The target is a transposase, or one domain of it: MKRKRFTEEQIIAVLREHEAGAKAADLARKHGVSEATLYNWKAKYGGLEVSEARRLKALEDENRKLKKLLAESMLDNAAMKELLTKKW

The starting design is an 80-residue minibinder: SNHETSTQRKLKIIYGRDLAKYQRKLAKVNAEIAAVEAKLVADFMAETEERRRLTALYLKLLSDQDFFEAAIEVAKERIA

A model of the two together, with the target as the first chain:
């Protein structure tokens, strides 16, 4: 399996365990994730309530969609410009 | 006979360069992410200005990673 899915509620609960004093290495082992994953969660969701984390996840998903559309527009526009203006 | 037009061949050259460019950018950002993650994990308990700066850098690198992955996907789709 690539990676374990965690709900925003589960992520917030793990971050609260860390805030309460659980060591990162112990949490990583307990929940089957890397310490890097724990830090990714802390960087993104630290200090958030579940509703806020869900809203952030929705915004991240929308941002990824916008990045795909942006990549399409940027690459296609540059390709058409080069195709039409370059001497081949 | 070859079914690929001159235009299709030119576009494959252009998008092929894009693919290689963004693959290099992705490799670099992945290395930078790994380096920042190693520092953040090593200093996990620290609450310093440097840690805050590294966290901001980390989030920016993750954002760049998303875009480079999208650009690679697009380039591959256009070449296919």
């Amino acid at each position: 399996m690539k990676r374990k899915r965690f709900t925003e509620e589960q992520i917030i609960a793990v971050l609260r365990e860390h805030e309460a004093g659980a060591k990162a290495a112990d949490l990583a082992r307990k929940h089957g994730v890397s310490e890097a994953t724990l830090y990714n969660w802390k960087a993104k969701y630290g200090g958030l309530e579940v509703s806020e984390a869900r809203r952030l996840k929705a915004l991240e998903d929308e941002n990824r969609k916008l990045k795909k559309l942006l990549a399409e527009s940027m690459l296609d526009n540059a390709a058409m410009k080069e195709l039409l203006t370059k001497k081949w | 006979s070859n079914h690929e037009t001159s235009t299709q061949r030119k576009l494959k050259i252009i998008y092929g360069r894009d693919l290689a460019k963004y693959q290099r950018k992705l490799a670099k950002v992945n290395a930078e992410i790994a380096a920042v993650e190693a520092k953040l994990v090593a200093d996990f308990m620290a609450e310093t200005e440097e840690r805050r700066r590294l966290t901001a850098l980390y989030l920016k690198l993750l954002s760049d990673q998303d875009f480079f992955e999208a650009a690679i996907e697009v380039a591959k789709e256009r070449i296919a």

The site has two parts. Both binder helices lie against the target's helical stretch from Arg64 to Leu83, and the first also reaches Trp88 beyond it. The binder's connecting loop and nearby helical turns cover a patch that includes target His18, Ala24 and Tyr39. All structures and binding effects here are model predictions, not experimental findings.

Each round changes the parent, the best design so far. We begin with Val74 to Leu and Ala75 to Gly in the binder's second helix. Val74 rests against target Lys68, Ala71, Glu72 and Leu75, while binder Ala75 only grazes that leucine. With both changes in place, the binder is predicted to underperform the parent. Leu74 keeps only Glu72 and Leu75, and Gly75 has no steady contact. Leucine may fit poorly, or glycine may loosen the helix; this round cannot separate the two.

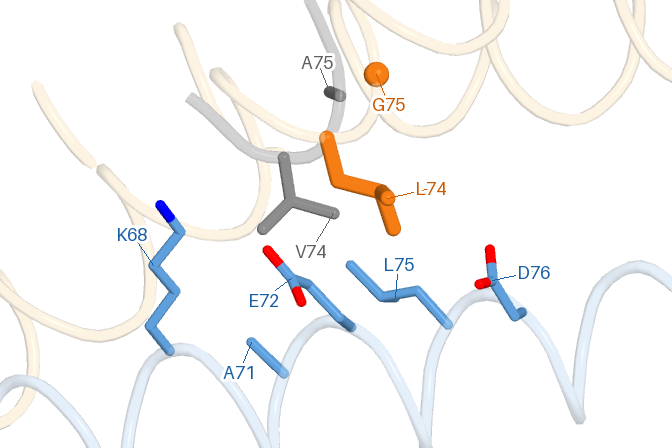
Val74 to Leu and Ala75 to Gly beside target Lys68, Ala71, Glu72 and Leu75, with old side chains gray, new ones orange and target residues blue. Here and below, any dashes link polar atoms that lie close in one sampled model; the text goes by what most predictions agree on, which may be fewer bonds.

Next, the same binder residue changes alone, Val74 to Trp. The variant is expected to fall far short of the parent. Tryptophan gains a hydrogen bond to target Asp76 but, like leucine, loses target Lys68 and Ala71. Together, these rounds suggest a space suited to a compact side chain.

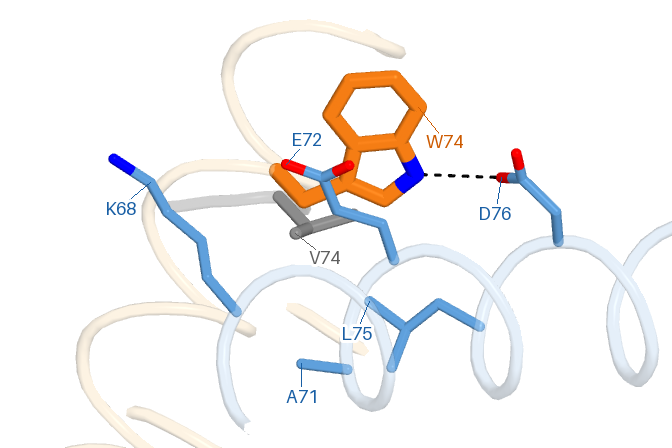
Val74 to Trp with target Lys68, Ala71, Glu72, Leu75 and Asp76.

Leu59 to Ile alters a second-helix residue that leans on target Ala43. Predicted affinity is lower than the parent's. Isoleucine hardly reaches Ala43, and binder Phe44 slips off target His18 and Ala24. Branching nearer the backbone may disturb the fit across this patch.

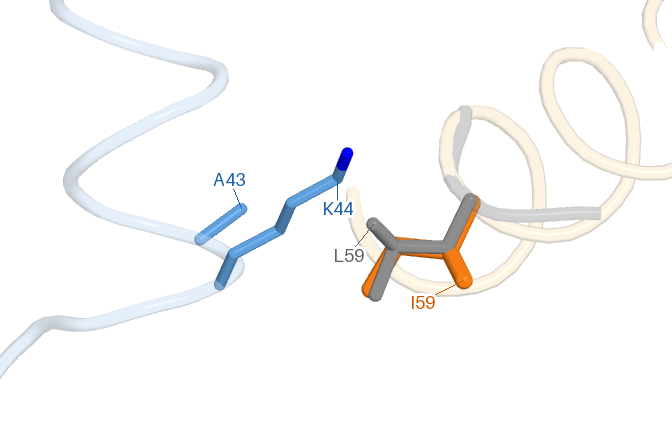
Leu59 to Ile near target Ala43 and Lys44.

Lys10 to Phe and Val41 to Glu both lie in the first helix. Lys10 runs along target Leu83 and Trp88, and Val41 touches target Glu35. The binder ends up with worse predicted binding. Phe10 meets target Glu82, Leu83 and Lys86 but leaves Trp88, while Glu41 sets a negative charge beside Glu35. Either the lost packing or the repulsion could be responsible.

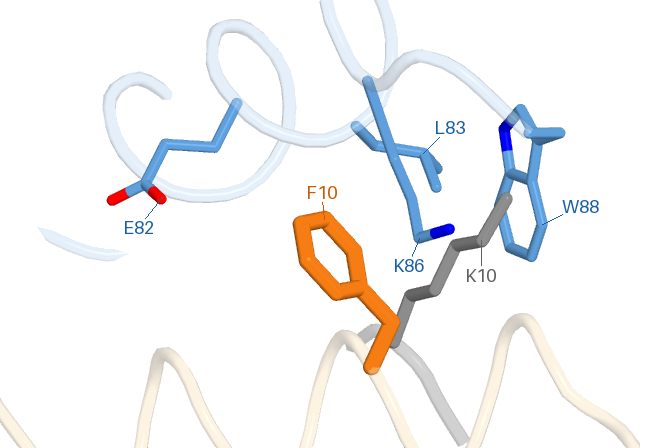
Lys10 to Phe among target Glu82, Leu83, Lys86 and Trp88.

In the binder's loop, Phe44 to Leu replaces a ring that contacts target His18, Ala24 and Tyr39. Per the model, this probably impairs recognition. Leucine retains only Tyr39, apparently lacking the ring's reach across the patch.

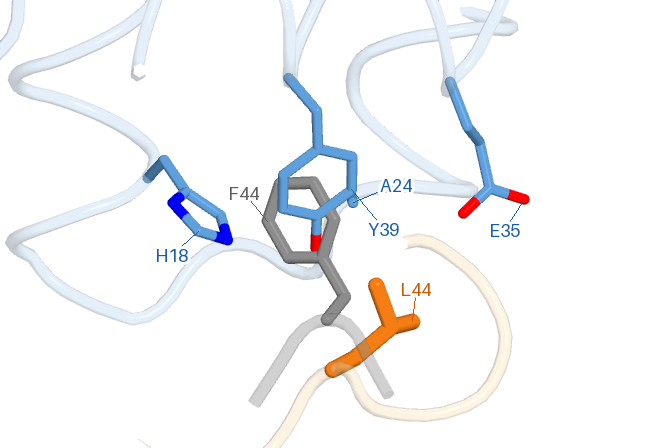
Phe44 to Leu with target His18, Ala24 and Tyr39.

Arg51 to Asn and Thr55 to Asn come together in the second helix. Arg51 lies against target Tyr39, near the like charge of target Lys42; Thr55 hydrogen-bonds to Tyr39 and touches target Ala43. The variant is predicted to engage the target about as strongly as the parent. Both asparagines lose Tyr39, and only Asn55 still brushes Ala43. Relief from repulsion may offset the lost contacts.

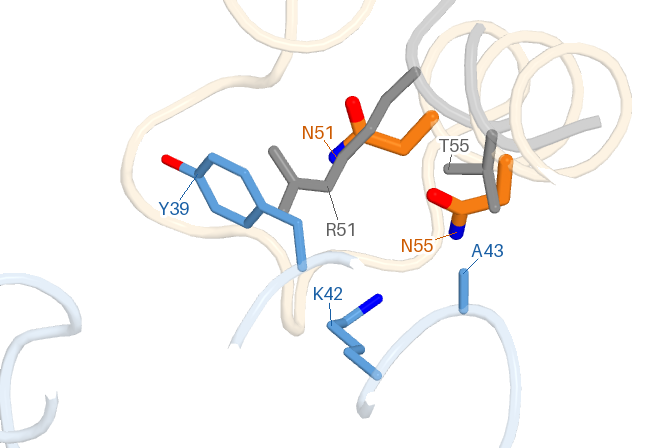
Arg51 to Asn and Thr55 to Asn near target Tyr39, Lys42 and Ala43.

Lys10 to Ala shortens the side chain lying on target Leu83 and Trp88. It is paired with Ala71 to Phe in the second helix, where the binder's alanine lightly touches target Ala71 and Leu75. With these changes, the binder is predicted to underperform the parent by a wide margin. Ala10 keeps only Trp88. Phe71 presses against target Ala71, Met74 and Leu75, while binder Tyr22 loses Leu75. Crowding by the ring is plausible, but so is a cost from losing the lysine.

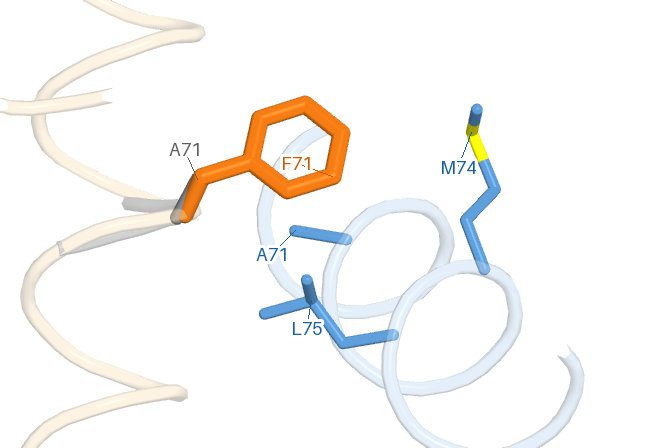
Ala71 to Phe against target Ala71, Met74 and Leu75.

Glu77 to Leu, late in the second helix, removes a residue that forms a salt bridge with target Lys68 but sits near target Glu72. The variant is expected to bind about as well as the parent. Leucine makes no steady contact, so the glutamate's attraction and repulsion may have roughly cancelled.

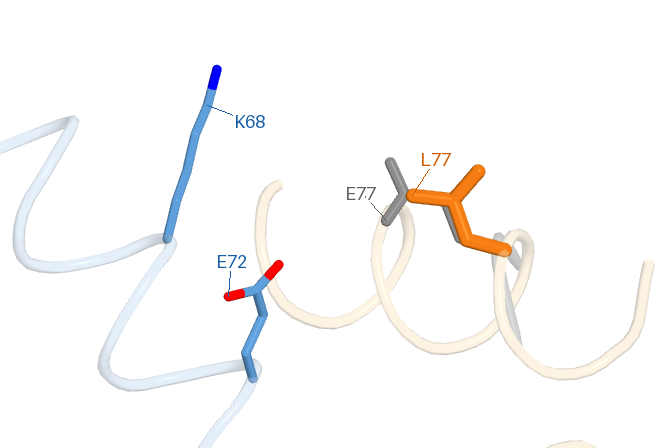
Glu77 to Leu near target Lys68 and Glu72.

Arg51 to Gln and Ala71 to Ser revisit the binder's arginine beside target Tyr39 and Lys42 and its alanine skimming target Ala71 and Leu75. Predicted affinity is higher, and this variant becomes the parent. Gln51 hydrogen-bonds to Tyr39, while Ser71 touches as lightly as alanine did. Glutamine may help by shedding the charge while still reaching Tyr39, which asparagine did not, though serine's share cannot be separated.

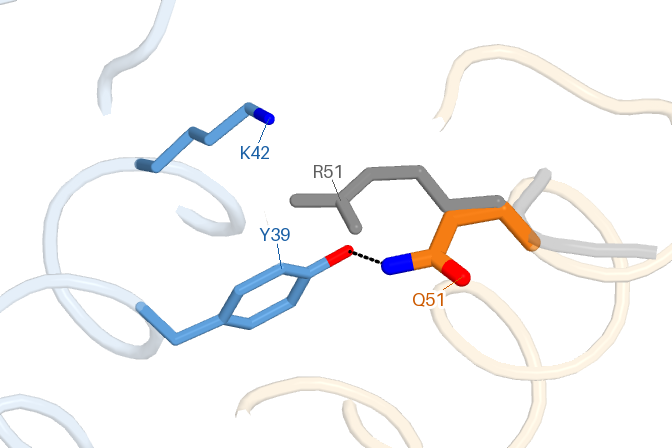
Arg51 to Gln beside target Tyr39 and Lys42.

Met45 to Asp changes a loop residue resting on target His18. The binder ends up with better predicted binding, and the change is carried into a new parent. Aspartate hydrogen-bonds to His18, and binder Thr55 regains packing against target Tyr39 that it lost in the previous round. A polar partner seems to suit the histidine better than a hydrophobic one.

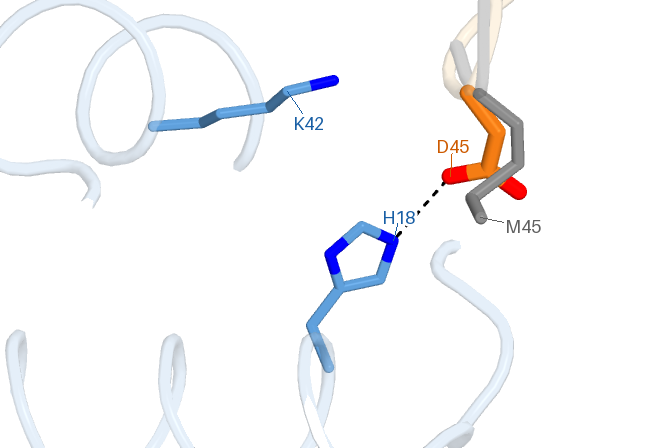
Met45 to Asp with target His18 and Lys42.

Asp66 to Glu and Ser71 to Val are both in the second helix. Asp66 forms a salt bridge with target Arg64 and touches target Lys67; Ser71 skims target Ala71 and Leu75. Per the model, recognition probably stays about the same, so the parent stands. Glu66 bridges to both Arg64 and Lys67, and Val71 settles against target Ala71, Met74 and Leu75. Contacts lost at binder Glu73 and Val74 may offset these gains.

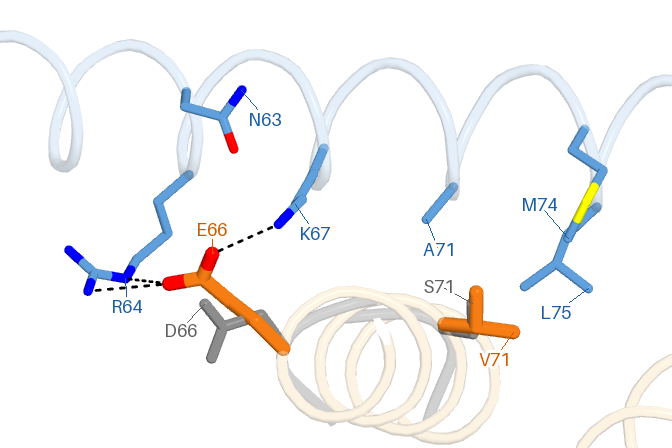
Asp66 to Glu and Ser71 to Val with target Arg64, Lys67, Ala71, Met74 and Leu75.

Leu40 to Met alters a first-helix residue lying against target Tyr39. The variant is predicted to engage the target less strongly than the parent. Methionine still touches Tyr39, while binder Thr55 loses packing there and binder Tyr58 gains it. These shifts do not clearly explain the decline.

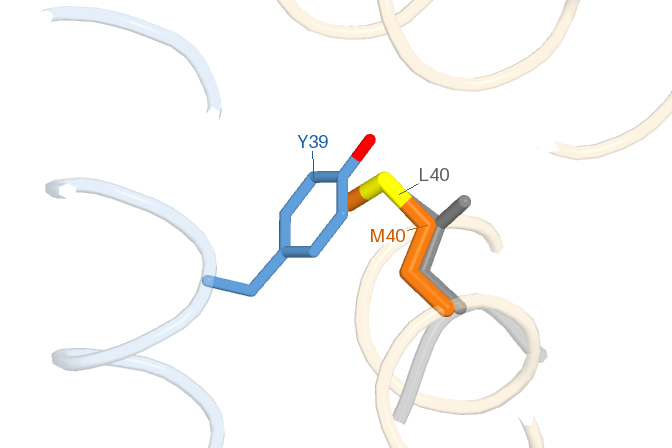
Leu40 to Met beside target Tyr39.

Phe44 to Tyr adds a hydroxyl to the loop's ring, which in this parent contacts target His18, Ala24, Leu38 and Tyr39, with a backbone hydrogen bond to target Lys42. With tyrosine in place, the binder is predicted to match the parent, which is retained. Tyrosine keeps these contacts and adds hydrogen bonds to the backbone of Leu38 and Tyr39. Those bonds may only repay the cost of taking the hydroxyl out of water.

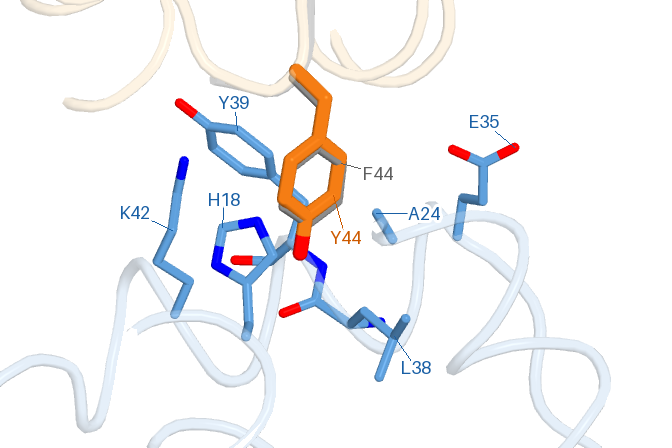
Phe44 to Tyr among target His18, Ala24, Leu38, Tyr39 and Lys42.

Leu11 to Ala trims a first-helix side chain touching target Met80 and Leu83. The variant is expected to roughly equal the parent. Alanine loses Met80 and scarcely reaches Leu83, suggesting that this packing contributes little.

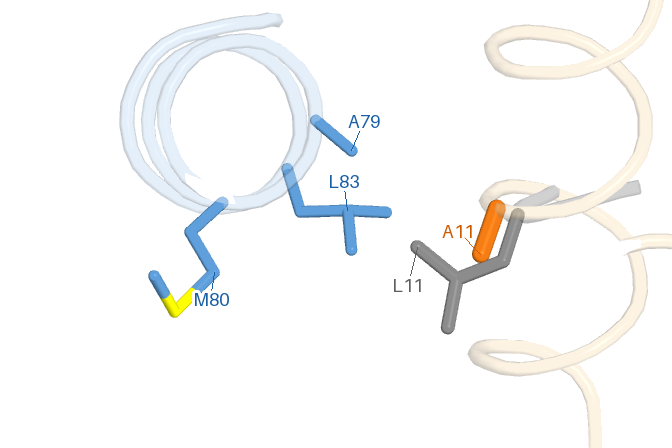
Leu11 to Ala near target Ala79, Met80 and Leu83.

Phe44 to Ile again replaces the binder's ring among target His18, Ala24, Leu38 and Tyr39. Predicted affinity is lower than the parent's. Isoleucine keeps Ala24, Tyr39 and the backbone bond to target Lys42, but loses His18 and Leu38. Since leucine also lost His18 and tyrosine kept it, an aromatic ring seems needed to span the patch.

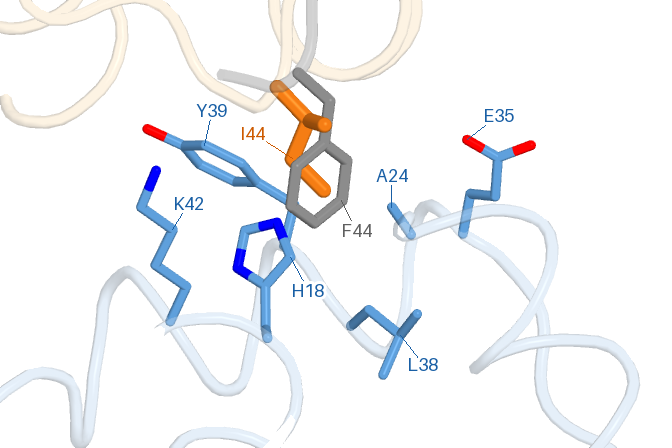
Phe44 to Ile with target His18, Ala24, Leu38, Tyr39 and Lys42.

Glu37 to Thr changes a first-helix residue touching target Ala36. Predicted binding ends up about as before. Threonine keeps the contact, which apparently needs neither length nor charge.

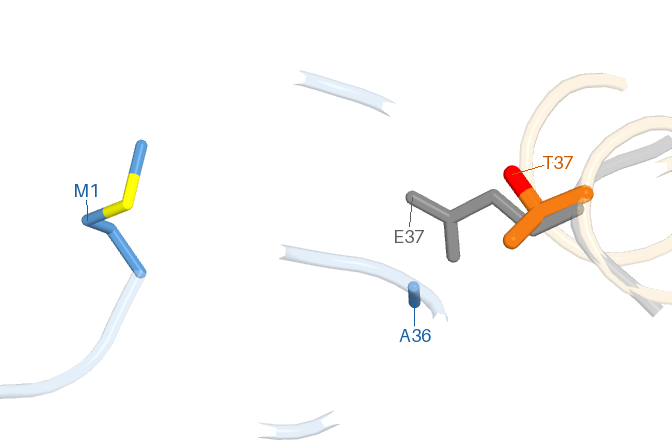
Glu37 to Thr near target Met1 and Ala36.

Thr7 to Ala shortens an early first-helix residue resting on target Leu83. Per the model, recognition probably remains intact, and the parent is unchanged. Alanine only brushes Leu83, while binder Leu11 picks up target Ala79. The threonine's contact appears minor or easily replaced.

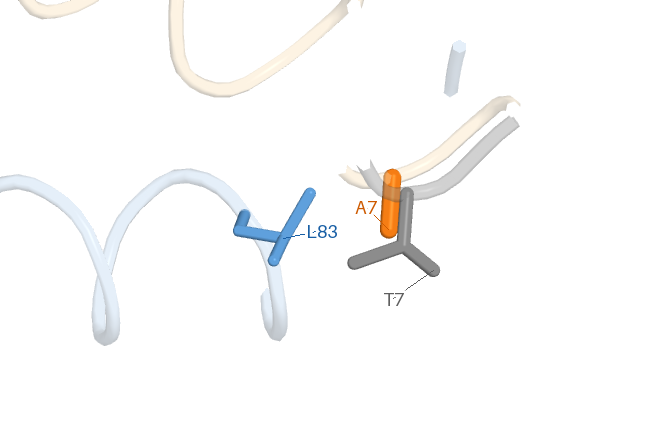
Thr7 to Ala beside target Leu83.

The best design overall carries Met45 to Asp, Arg51 to Gln and Ala71 to Ser, and is predicted to bind far better than the starting design: SNHETSTQRKLKIIYGRDLAKYQRKLAKVNAEIAAVEAKLVADFDAETEEQRRLTALYLKLLSDQDFFEASIEVAKERIA

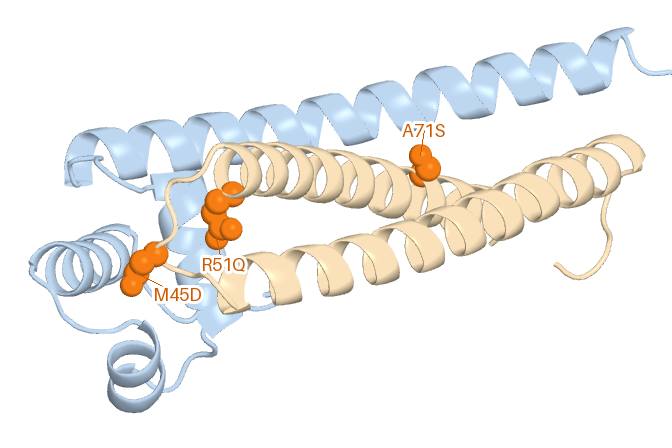
The whole final complex, with the target pale blue, the binder pale orange and side chains that differ from the start as orange spheres.

Around target His18 and Tyr39, the predictions favor an aromatic ring at binder position 44, leucines at 40 and 59, and aspartate at 45 to hydrogen-bond with the histidine. Neutral glutamine at 51 also appears suitable, though it was tried only alongside serine at 71.

Along the target's Arg64 to Leu83 helix, they favor compact valine at binder position 74 and, less certainly, a small residue at 71 and lysine at 10. Binder Ile14, Tyr15 and Phe67 also line this surface, but were never varied. Positions 7, 11, 37 and 77 tolerate the substitutions tried.

The clearest things to avoid are a bulky side chain at binder position 74 and an aliphatic one at 44. Paired changes also caution against a large ring at 71, glycine at 75, and like charges facing target Glu35 or Lys42.